# Designing an antibody Fv against a DNA repair methyltransferase

The target is methylated-DNA--protein-cysteine methyltransferase from an Actinomycetes bacterium.

Target sequence: MAKALIDTPIGALTVIANDVGVCRVWFGDLNENATGTAVADAHLETALTQLREYFDGERTSFDVTIDRSGRAGFRGEVLDALETVSFGQTTTYGDLAARAGRPKAARAVGSAMATNPIAIIVPCHRVLPTGGGVGQFGGGVPAKEWLLRREGSLD

Starting Fv, with heavy chain (HC) and light chain (LC) each numbered sequentially: VH: EVQLVESGGGLVQPGGSLRLSCAASGFTFSSLGIHWVRQAPGKGLEWIGEIYPSGGLSNVHEKFKDRFTISVDKAKNSAYLQMNSLRAEDTAVYYCTRQESGYGFFQWLDVWGQGTLVTVSS VL: DIQLTQSPSSLSASVGDRVTITCRASESIEEVSPFILQWYQQKPGKAPKLLIYAADELESGVPSRFSGSGSGTDFTLTISSLQPEDFATYYCQQNNNRWTFGQGTKLEIK

A model of the two together, with the target as the first chain:
């Protein structure tokens, strides 16, 4: 697998790619960068370039091949539906549950979101609770607020 | 064993400053949030704020924003609460606590320090 | 911020009693409410201890006599048969954006 760390305004992100595509974008440190096959290295480099452009304010959508092989059942339906939430837009846990075919399953949506391996590119930060505030986020509330402000969804 | 230990509490005069430390052992600071919570004598729990060590981003309650700051030193595996312009109503036990990340968006405070007492009195 | 109001503020009960403590949120958080509400126990001179997370999930090592339920704006903590070690103060807590606690419920031995 190809692995690299990228520094961002919301902290360090670990980016991992395999021969299929990007399989992880997550918060935290990486002990060492690693090269993979030429194909995995190419997927990684594309993702790093586009993530830098996103954080610099120059990109609003990603053209990155991602590995969806772990998507099964309702969790998979939720992550697929999540990819349809565009830059600058937000949705709710209940609305995403409805889009995924189980309108009463907001708790299960929360669980699916928590296991999203590819943060930002699969835009889990765009899912908000009703009733105020931005809700929680795997990278923490300040990071979620930063992303939402970057996207124009939060003042 | 996972532990948080606060230190730096004590007696301080009104208008003074104090820096509290929260040293972690048994885990390394990462994407998990570290929180400060206080409790005045005979009163309930009051959230002060949080910090996420990986990015150094913090979120301090508006009530405290002008006087309190939260920081982290990842090399020392420690978080800090800097308190300025202290008042008598800041007298409390101050806890640091760790945010557990069970399912990413649904988080709770699973590890608490024993607390350090700050007394603001002439 | 979402305010949490606990009821009652204090109560007296006997060992073996069934006790119910309520926590009401100032705003509807129905969509995510089971996910953002916790219960903590605090004994005098000690740090709080997590009992229940996500409204109804029991933390590891917590006795099964403790249970949580609720949704929307209304949540409950139930102790099915009080034990001597359960006399403490109980706090609900939410974390939708900022972390707020209820004012506490002090449970005393009768």
């Amino acid at each position: 697998m190809a692995k690299a760390l990228i520094d961002t305004p919301i902290g360090a992100l670990t980016v991992i790619a395999n021969d299929v595509g990007v399989c992880r974008v997550w918060f935290g440190d990486l002990n060492e960068n690693a090269t993979g096959t030429a194909v995995a290295d190419a997927h990684l480099e594309t993702a790093l370039t586009q993530l830098r452009e996103y954080f610099d304010g120059e990109r609003t959508s990603f053209d990155v091949t991602i590995d969806r092989s772990g998507r099964a059942g309702f969790r998979g339906e939720v992550l697929d539906a999540l990819e349809t939430v565009s830059f600058g837009q937000t949705t709710t846990y209940g609305d995403l549950a409805a889009r995924a075919g189980r309108p009463k399953a907001a708790r299960a949506v929360g669980s699916a979101m928590a296991t999203n391996p590819i943060a930002i590119i699969v835009p889990c930060h765009r899912v908000l609770p009703t009733g105020g505030g931005v809700g929680q986020f795997g990278g923490g509330v300040p990071a979620k607020e930063w992303l939402l402000r970057r996207e124009g969804s939060l003042d | 064993e996972v532990q948080l230990v606060e230190s730096g509490g004590g007696l301080v005069q009104p208008g003074g400053s104090l820096r509290l430390s929260c040293a972690a052992s048994g885990f390394t600071f990462s994407s998990l949030g570290i929180h400060w919570v206080r409790q005045a004598p005979g009163k309930g729990l009051e959230w002060i704020g949080e910090i996420y060590p990986s990015g150094g981003l913090s979120n301090v309650h508006e009530k405290f924003k002008d006087r309190f700051t939260i920081s982290v030193d990842k090399a020392k595996n420690s978080a800090y609460l800097q308190m300025n312009s202290l008042r008598a109503e800041d007298t409390a036990v101050y806890y640091c606590t760790r945010q557990e990340s069970g399912y990413g968006f649904f988080q709770w405070l699973d590890v608490w320090g024993q607390g350090t007492l700050v007394t603001v009195s002439s | 911020d979402i305010q949490l109001t606990q009821s009652p503020s204090s109560l007296s009960a006997s060992v073996g009693d069934r006790v119910t403590i309520t926590c009401r949120a100032s705003e509807s958080i129905e969509e995510v409410s089971p996910f953002i509400l916790q219960w903590y126990q605090q004994k005098p001179g000690k740090a709080p201890k997590l009992l229940i997370y996500a409204a109804d999930e029991l933390e590891s090592g917590v006795p099964s006599r403790f249970s949580g339920s609720g949704s929307g704006t209304d949540f409950t903590l139930t102790i099915s048969s009080l034990q001597p070690e359960d006399f403490a103060t109980y706090y609900c807590q939410q974390n939708n954006n900022r972390w707020t606690f209820g004012q506490g419920t002090k449970l005393e031995i009768k």

All structures and binding effects here are computational predictions, not experimental measurements.

## The H1, H2 and L1 loops

The first design, HC p.Gly33Ala, ranks worse than the parent sequence. This CDR-H1 glycine has no steady contact with the target, yet with alanine the complex cannot be modelled confidently. Contacts do not explain the result, though the loop may need glycine's small size or flexibility.

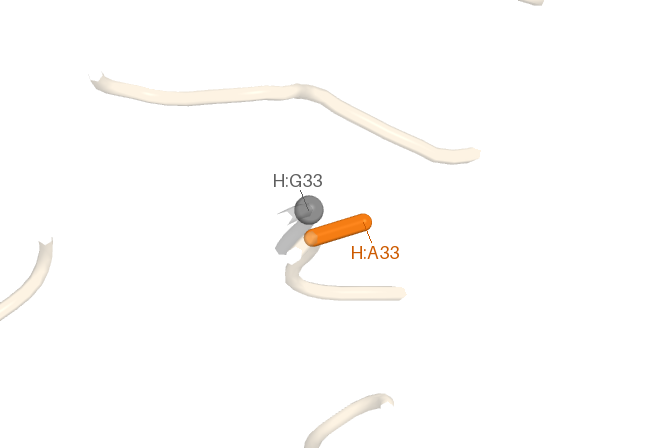
HC p.Gly33Ala, with the old side chain in gray and the new in orange; target residues, blue in these close-ups, are too distant to appear. Throughout, dashed lines are the polar contacts of just the one model drawn; the text follows the consensus of the predictions, so the two can differ.

HC p.Leu57Phe is predicted to diminish binding sharply. In CDR-H2, the leucine rests against target Ile10, Pro142 and Ala143, while the variant has no reliable placement. Both side chains are hydrophobic, so the difficulty is probably the size and shape of the rigid ring.

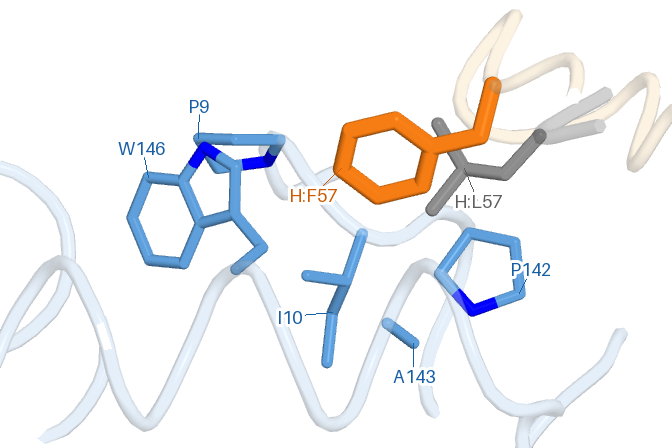
HC p.Leu57Phe with target Pro9, Ile10, Pro142, Ala143 and Trp146.

In CDR-L1, LC p.Phe35Asn gives a predicted loss. The phenylalanine lies against target Arg107, and arginine is a good partner for an aromatic face. A small amide cannot offer that surface, which may be why the variant's binding mode is uncertain.

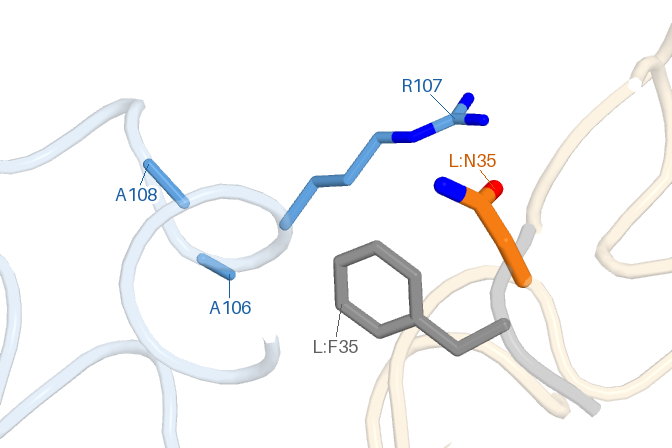
LC p.Phe35Asn, laid onto the earlier design's pose, with target Ala106, Arg107 and Ala108.

With HC p.Ser54Ile, the design ranks far lower. The CDR-H2 serine only grazes target Gly11, Ala12 and Gly28, and the isoleucine variant yields no dependable pose. A light contact need not mean spare room: a branched side chain may crowd the target's backbone here.

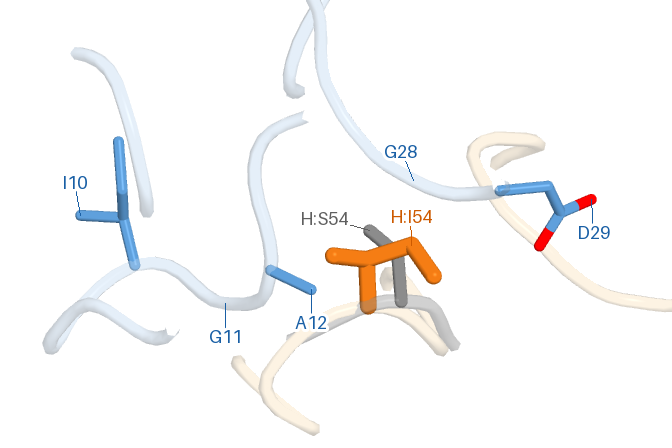
HC p.Ser54Ile with target Ile10, Gly11, Ala12, Gly28 and Asp29.

LC p.Glu31Thr is predicted to weaken binding. This CDR-L1 glutamate hydrogen-bonds to target Thr92 and the backbone of Tyr93 and Gly94, and packs against Thr92, Tyr93 and Thr130. Threonine is shorter and uncharged, so it may be a poor substitute, but its pose is too uncertain to tell. The parent sequence is still the starting Fv.

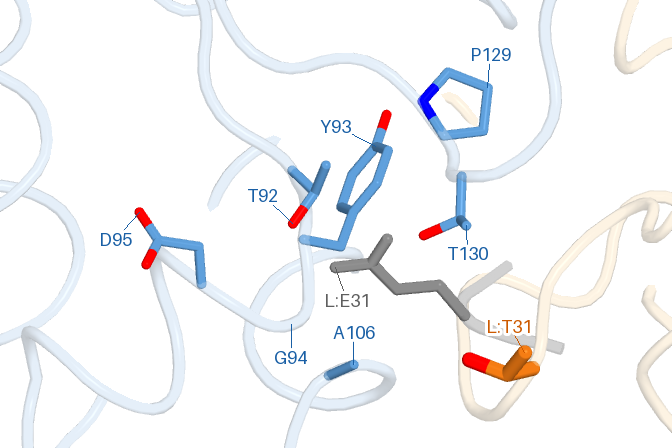
LC p.Glu31Thr with target Thr92, Tyr93, Gly94 and Thr130.

## The turns of CDR-H2 and CDR-L1

HC p.Gly55Ser is predicted to strengthen binding. The glycine merely brushes target Ile10 and Gly11, whereas serine packs against Ile10. Elsewhere, HC Leu57 leaves target Ala143, and LC Glu57 loses its salt bridge to target Arg107. A small side chain may improve the local fit or steady the turn enough to outweigh these losses. This design becomes the parent sequence.

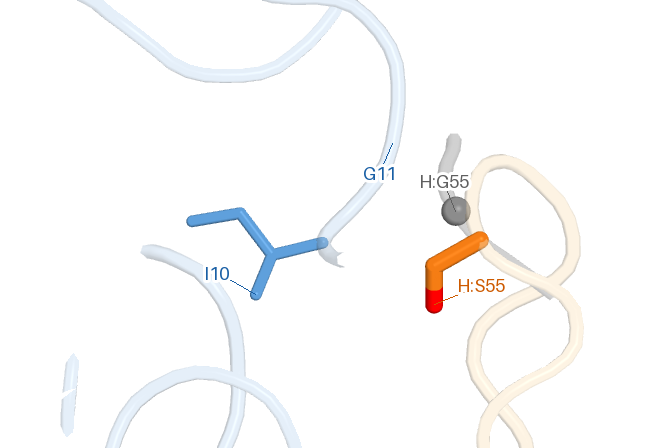
HC p.Gly55Ser with target Ile10 and Gly11.

Next door, HC p.Ser54Arg ranks lower than this new parent sequence. Where serine skims target Gly11, arginine packs on Phe27 and Gly28 and hydrogen-bonds to the Phe27 backbone. The LC Glu57 salt bridge and some packing elsewhere return, but HC Ser55 comes away from target Ile10. Together with the isoleucine result, this suggests that bulk at HC position 54 disturbs the seating of the turn.

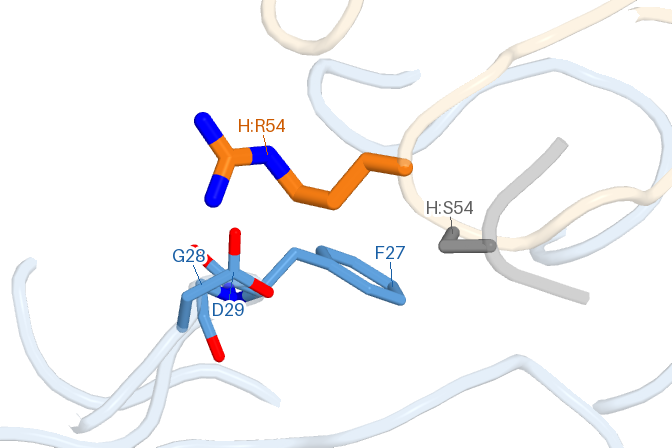
HC p.Ser54Arg with target Phe27, Gly28 and Asp29.

LC p.Ser33Gln leaves predicted binding about the same. The serine makes only glancing contact with target Ala106 and Arg107, and glutamine finds no lasting partner. HC Phe105 gains packing on target Tyr93 and the LC Glu57 salt bridge reappears, while LC Asn95 loses packing on target Gln136. The position appears peripheral, and the change is not kept.

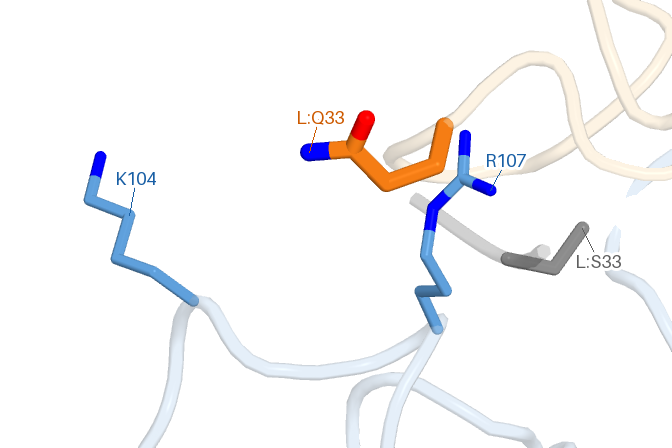
LC p.Ser33Gln, with the old binder laid onto the new pose, beside target Lys104 and Arg107.

## CDR-H3 and the neighbouring loops

HC p.Gly104Met brings a large predicted gain. The CDR-H3 glycine hardly reaches target Ala114 and Gly138. Methionine packs among target Trp26, Phe27, Ala114, Ala119, Cys124 and Phe137, and its backbone hydrogen-bonds to the backbones of Ala114 and Gly138. The likely explanation is that a flexible, nonpolar side chain fills a hydrophobic pocket that glycine leaves empty.

Other contacts adjust too. HC Ser31 gains a hydrogen bond to the target's Phe27 backbone, HC Phe105 packs on target Tyr93, and HC Gln107 trades its bond to the target's Phe137 backbone for packing on Gln136. The parent sequence now carries both HC Ser55 and HC Met104.

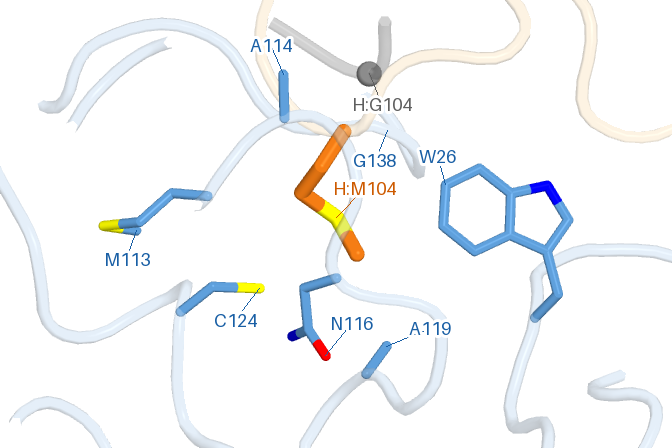
HC p.Gly104Met with target Trp26, Met113, Ala114, Asn116, Ala119, Cys124 and Gly138.

Earlier in the same loop, HC p.Gln99Tyr ranks worse. Glutamine only just reaches target Gln136, while tyrosine hydrogen-bonds to the Gly138 backbone. HC Asn59 also packs on target Pro142, and HC Gln107 recovers its bond to target Phe137. These added contacts do not account for the outcome, and they show that a new hydrogen bond is no guarantee of improvement.

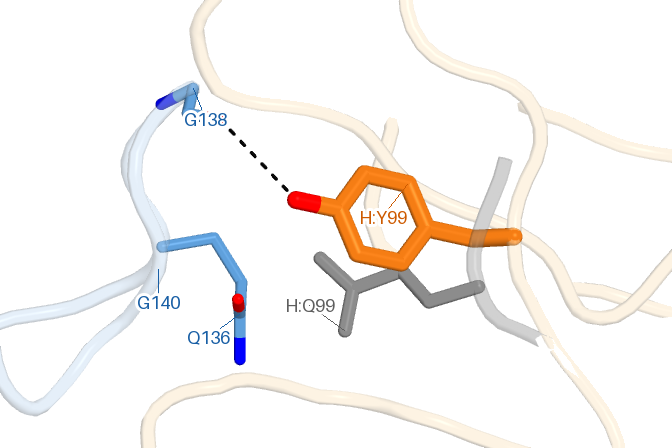
HC p.Gln99Tyr with target Gln136, Gly138 and Gly140.

In CDR-L3, LC p.Asn96Arg ranks about level with the parent sequence. Either residue packs on target Pro129, and arginine adds a main-chain hydrogen bond with Gln136. LC Glu31 and LC Asn97 also gain hydrogen bonds, but HC Ser31 loses its bond to target Phe27 and LC Asn95 its packing on target Gln136. The exchanges seem to cancel, and asparagine stays.

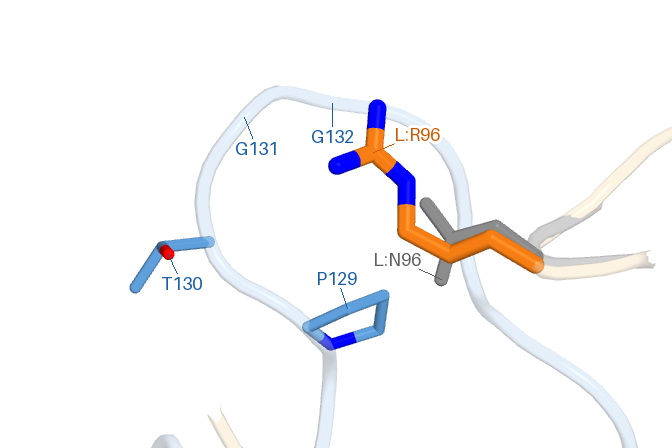
LC p.Asn96Arg with target Pro129, Thr130, Gly131 and Gly132.

HC p.Phe105Arg is predicted to diminish binding. The ring nestles among target Tyr93, Met113, Cys124, Gln136 and Phe137, whereas arginine manages only a faint contact with Ala114. Although HC Tyr103 picks up target Trp26, HC Met104 loses that contact and its backbone bond to target Gly138. A charge probably suits this largely nonpolar site poorly, and the disturbance seems to spread to the neighbouring methionine.

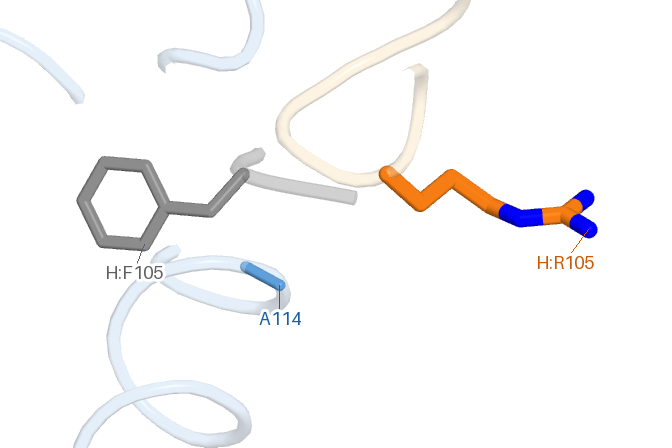
HC p.Phe105Arg, with the old binder laid onto the new pose, beside target Ala114.

A large predicted loss follows from HC p.Tyr52Gly in CDR-H2. Tyrosine covers target Gly139, Gly140 and Pro142, but glycine keeps no steady contact. HC Glu50 and HC Asn59 now meet target Pro142 and HC Leu57 meets target Trp146, while HC Ser31 loses its bond to target Phe27. A glycine-rich stretch exposes flat backbone that suits an aromatic ring, and the neighbours apparently cannot replace that fit.

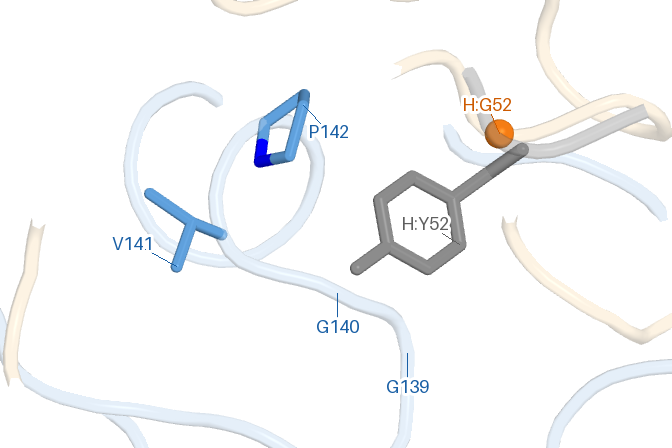
HC p.Tyr52Gly with target Gly139, Gly140, Val141 and Pro142.

Back in CDR-H3, HC p.Gln107Trp ranks lower. Glutamine packs on target Gln136, but tryptophan holds no consistent contact, although HC Met104 gains one with target Asn116. The indole may be too bulky to occupy the place of the slim, polar side chain. The parent sequence is unchanged.

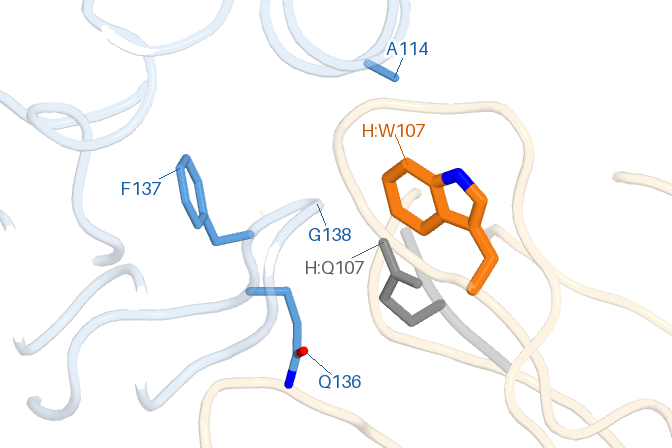
HC p.Gln107Trp with target Ala114, Gln136, Phe137 and Gly138.

## The light-chain loops and the flank of CDR-H2

LC p.Glu31Met is predicted to weaken binding. In the current parent sequence, the glutamate only brushes target Ala106 and Arg107. Methionine packs on target Tyr93 and Pro129, while HC Tyr52 loses target Gly139. Threonine and methionine both remove a negative charge, which may be useful near target Arg107, though the contacts do not establish this.

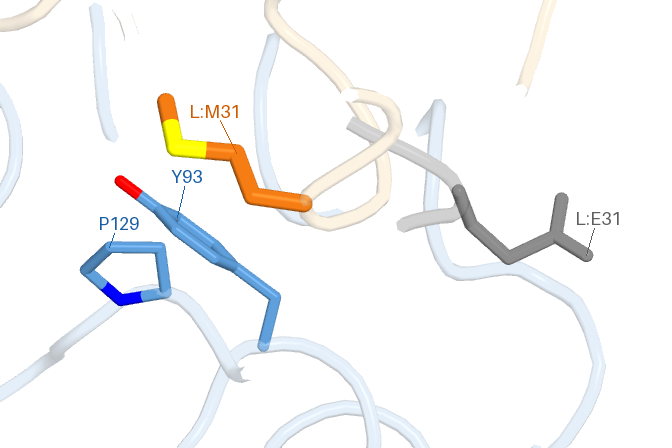
LC p.Glu31Met, with the old binder laid onto the new pose, beside target Tyr93 and Pro129.

LC p.Asn97Tyr produces no clear predicted gain or loss. Asparagine packs on target Gly133, and tyrosine extends that contact to Val134 and Val141 and hydrogen-bonds to Glu145. Meanwhile, LC Asn96 loses its packing on target Pro129. CDR-L3 seems to accommodate the ring without net benefit, so the change is left out.

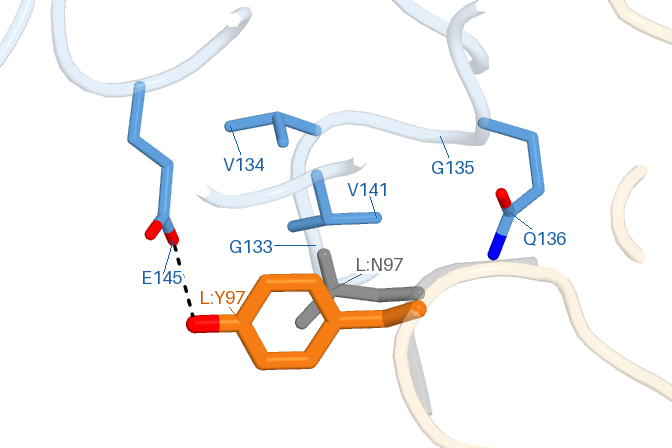
LC p.Asn97Tyr with target Gly133, Val134, Val141 and Glu145.

With HC p.Ser58Ala, the design ranks essentially the same. Serine and alanine alike only graze target Pro142, suggesting that the hydroxyl contributes little. The parent sequence keeps its serine.

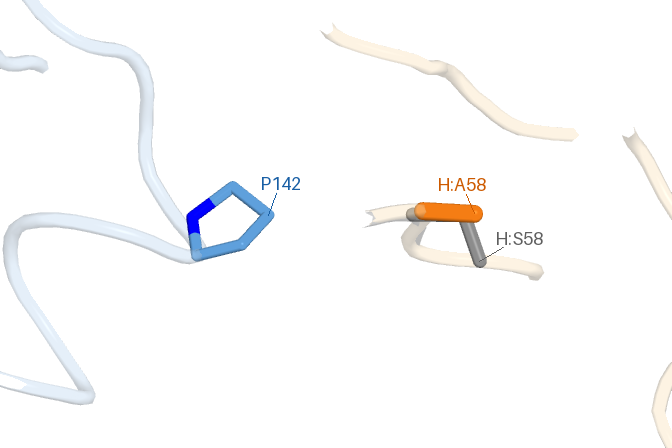
HC p.Ser58Ala with target Pro142.

## The interface as a whole

The best design combines HC p.Gly55Ser and HC p.Gly104Met. It ranks far better than the starting Fv, and its interface is predicted with moderate confidence.

Final sequence: VH: EVQLVESGGGLVQPGGSLRLSCAASGFTFSSLGIHWVRQAPGKGLEWIGEIYPSSGLSNVHEKFKDRFTISVDKAKNSAYLQMNSLRAEDTAVYYCTRQESGYMFFQWLDVWGQGTLVTVSS VL: DIQLTQSPSSLSASVGDRVTITCRASESIEEVSPFILQWYQQKPGKAPKLLIYAADELESGVPSRFSGSGSGTDFTLTISSLQPEDFATYYCQQNNNRWTFGQGTKLEIK

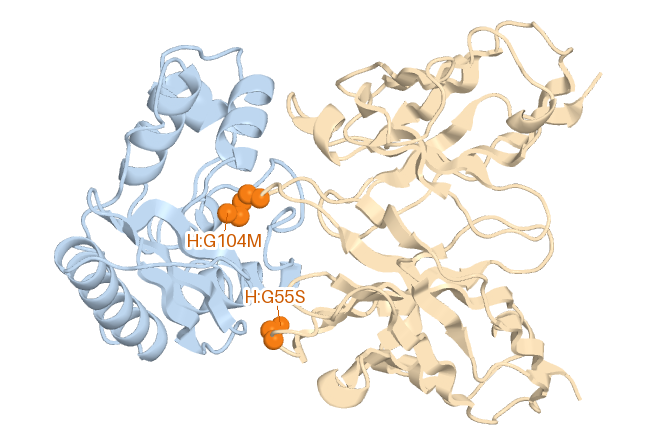
The final complex, with the target in pale blue, the binder in pale orange and the side chains of HC p.Gly55Ser and HC p.Gly104Met as orange spheres.

The predictions favor a hydrophobic CDR-H3 tip: a flexible nonpolar side chain at HC Met104 for the pocket lined by target Trp26, Phe27, Cys124 and Phe137, and an aromatic ring at HC Phe105 against target Tyr93 and Met113. Around this core, they favor rings at HC Tyr52, over target Gly139 to Pro142, and at LC Phe35, against target Arg107. Small serines suit HC positions 54 and 55, leucine suits HC 57, and glycine suits HC 33. Glutamine is preferred at HC 99 and 107, as is glutamate at LC 31.

The predictions argue against removing those rings, putting a charge at HC 105, or adding bulk at HC 33, 54, 57, 99 or 107. The changes tried at LC 33, 96 and 97 and at HC 58 make little difference. This target appears to reward filling its hydrophobic pocket far more than adding contacts around the rim.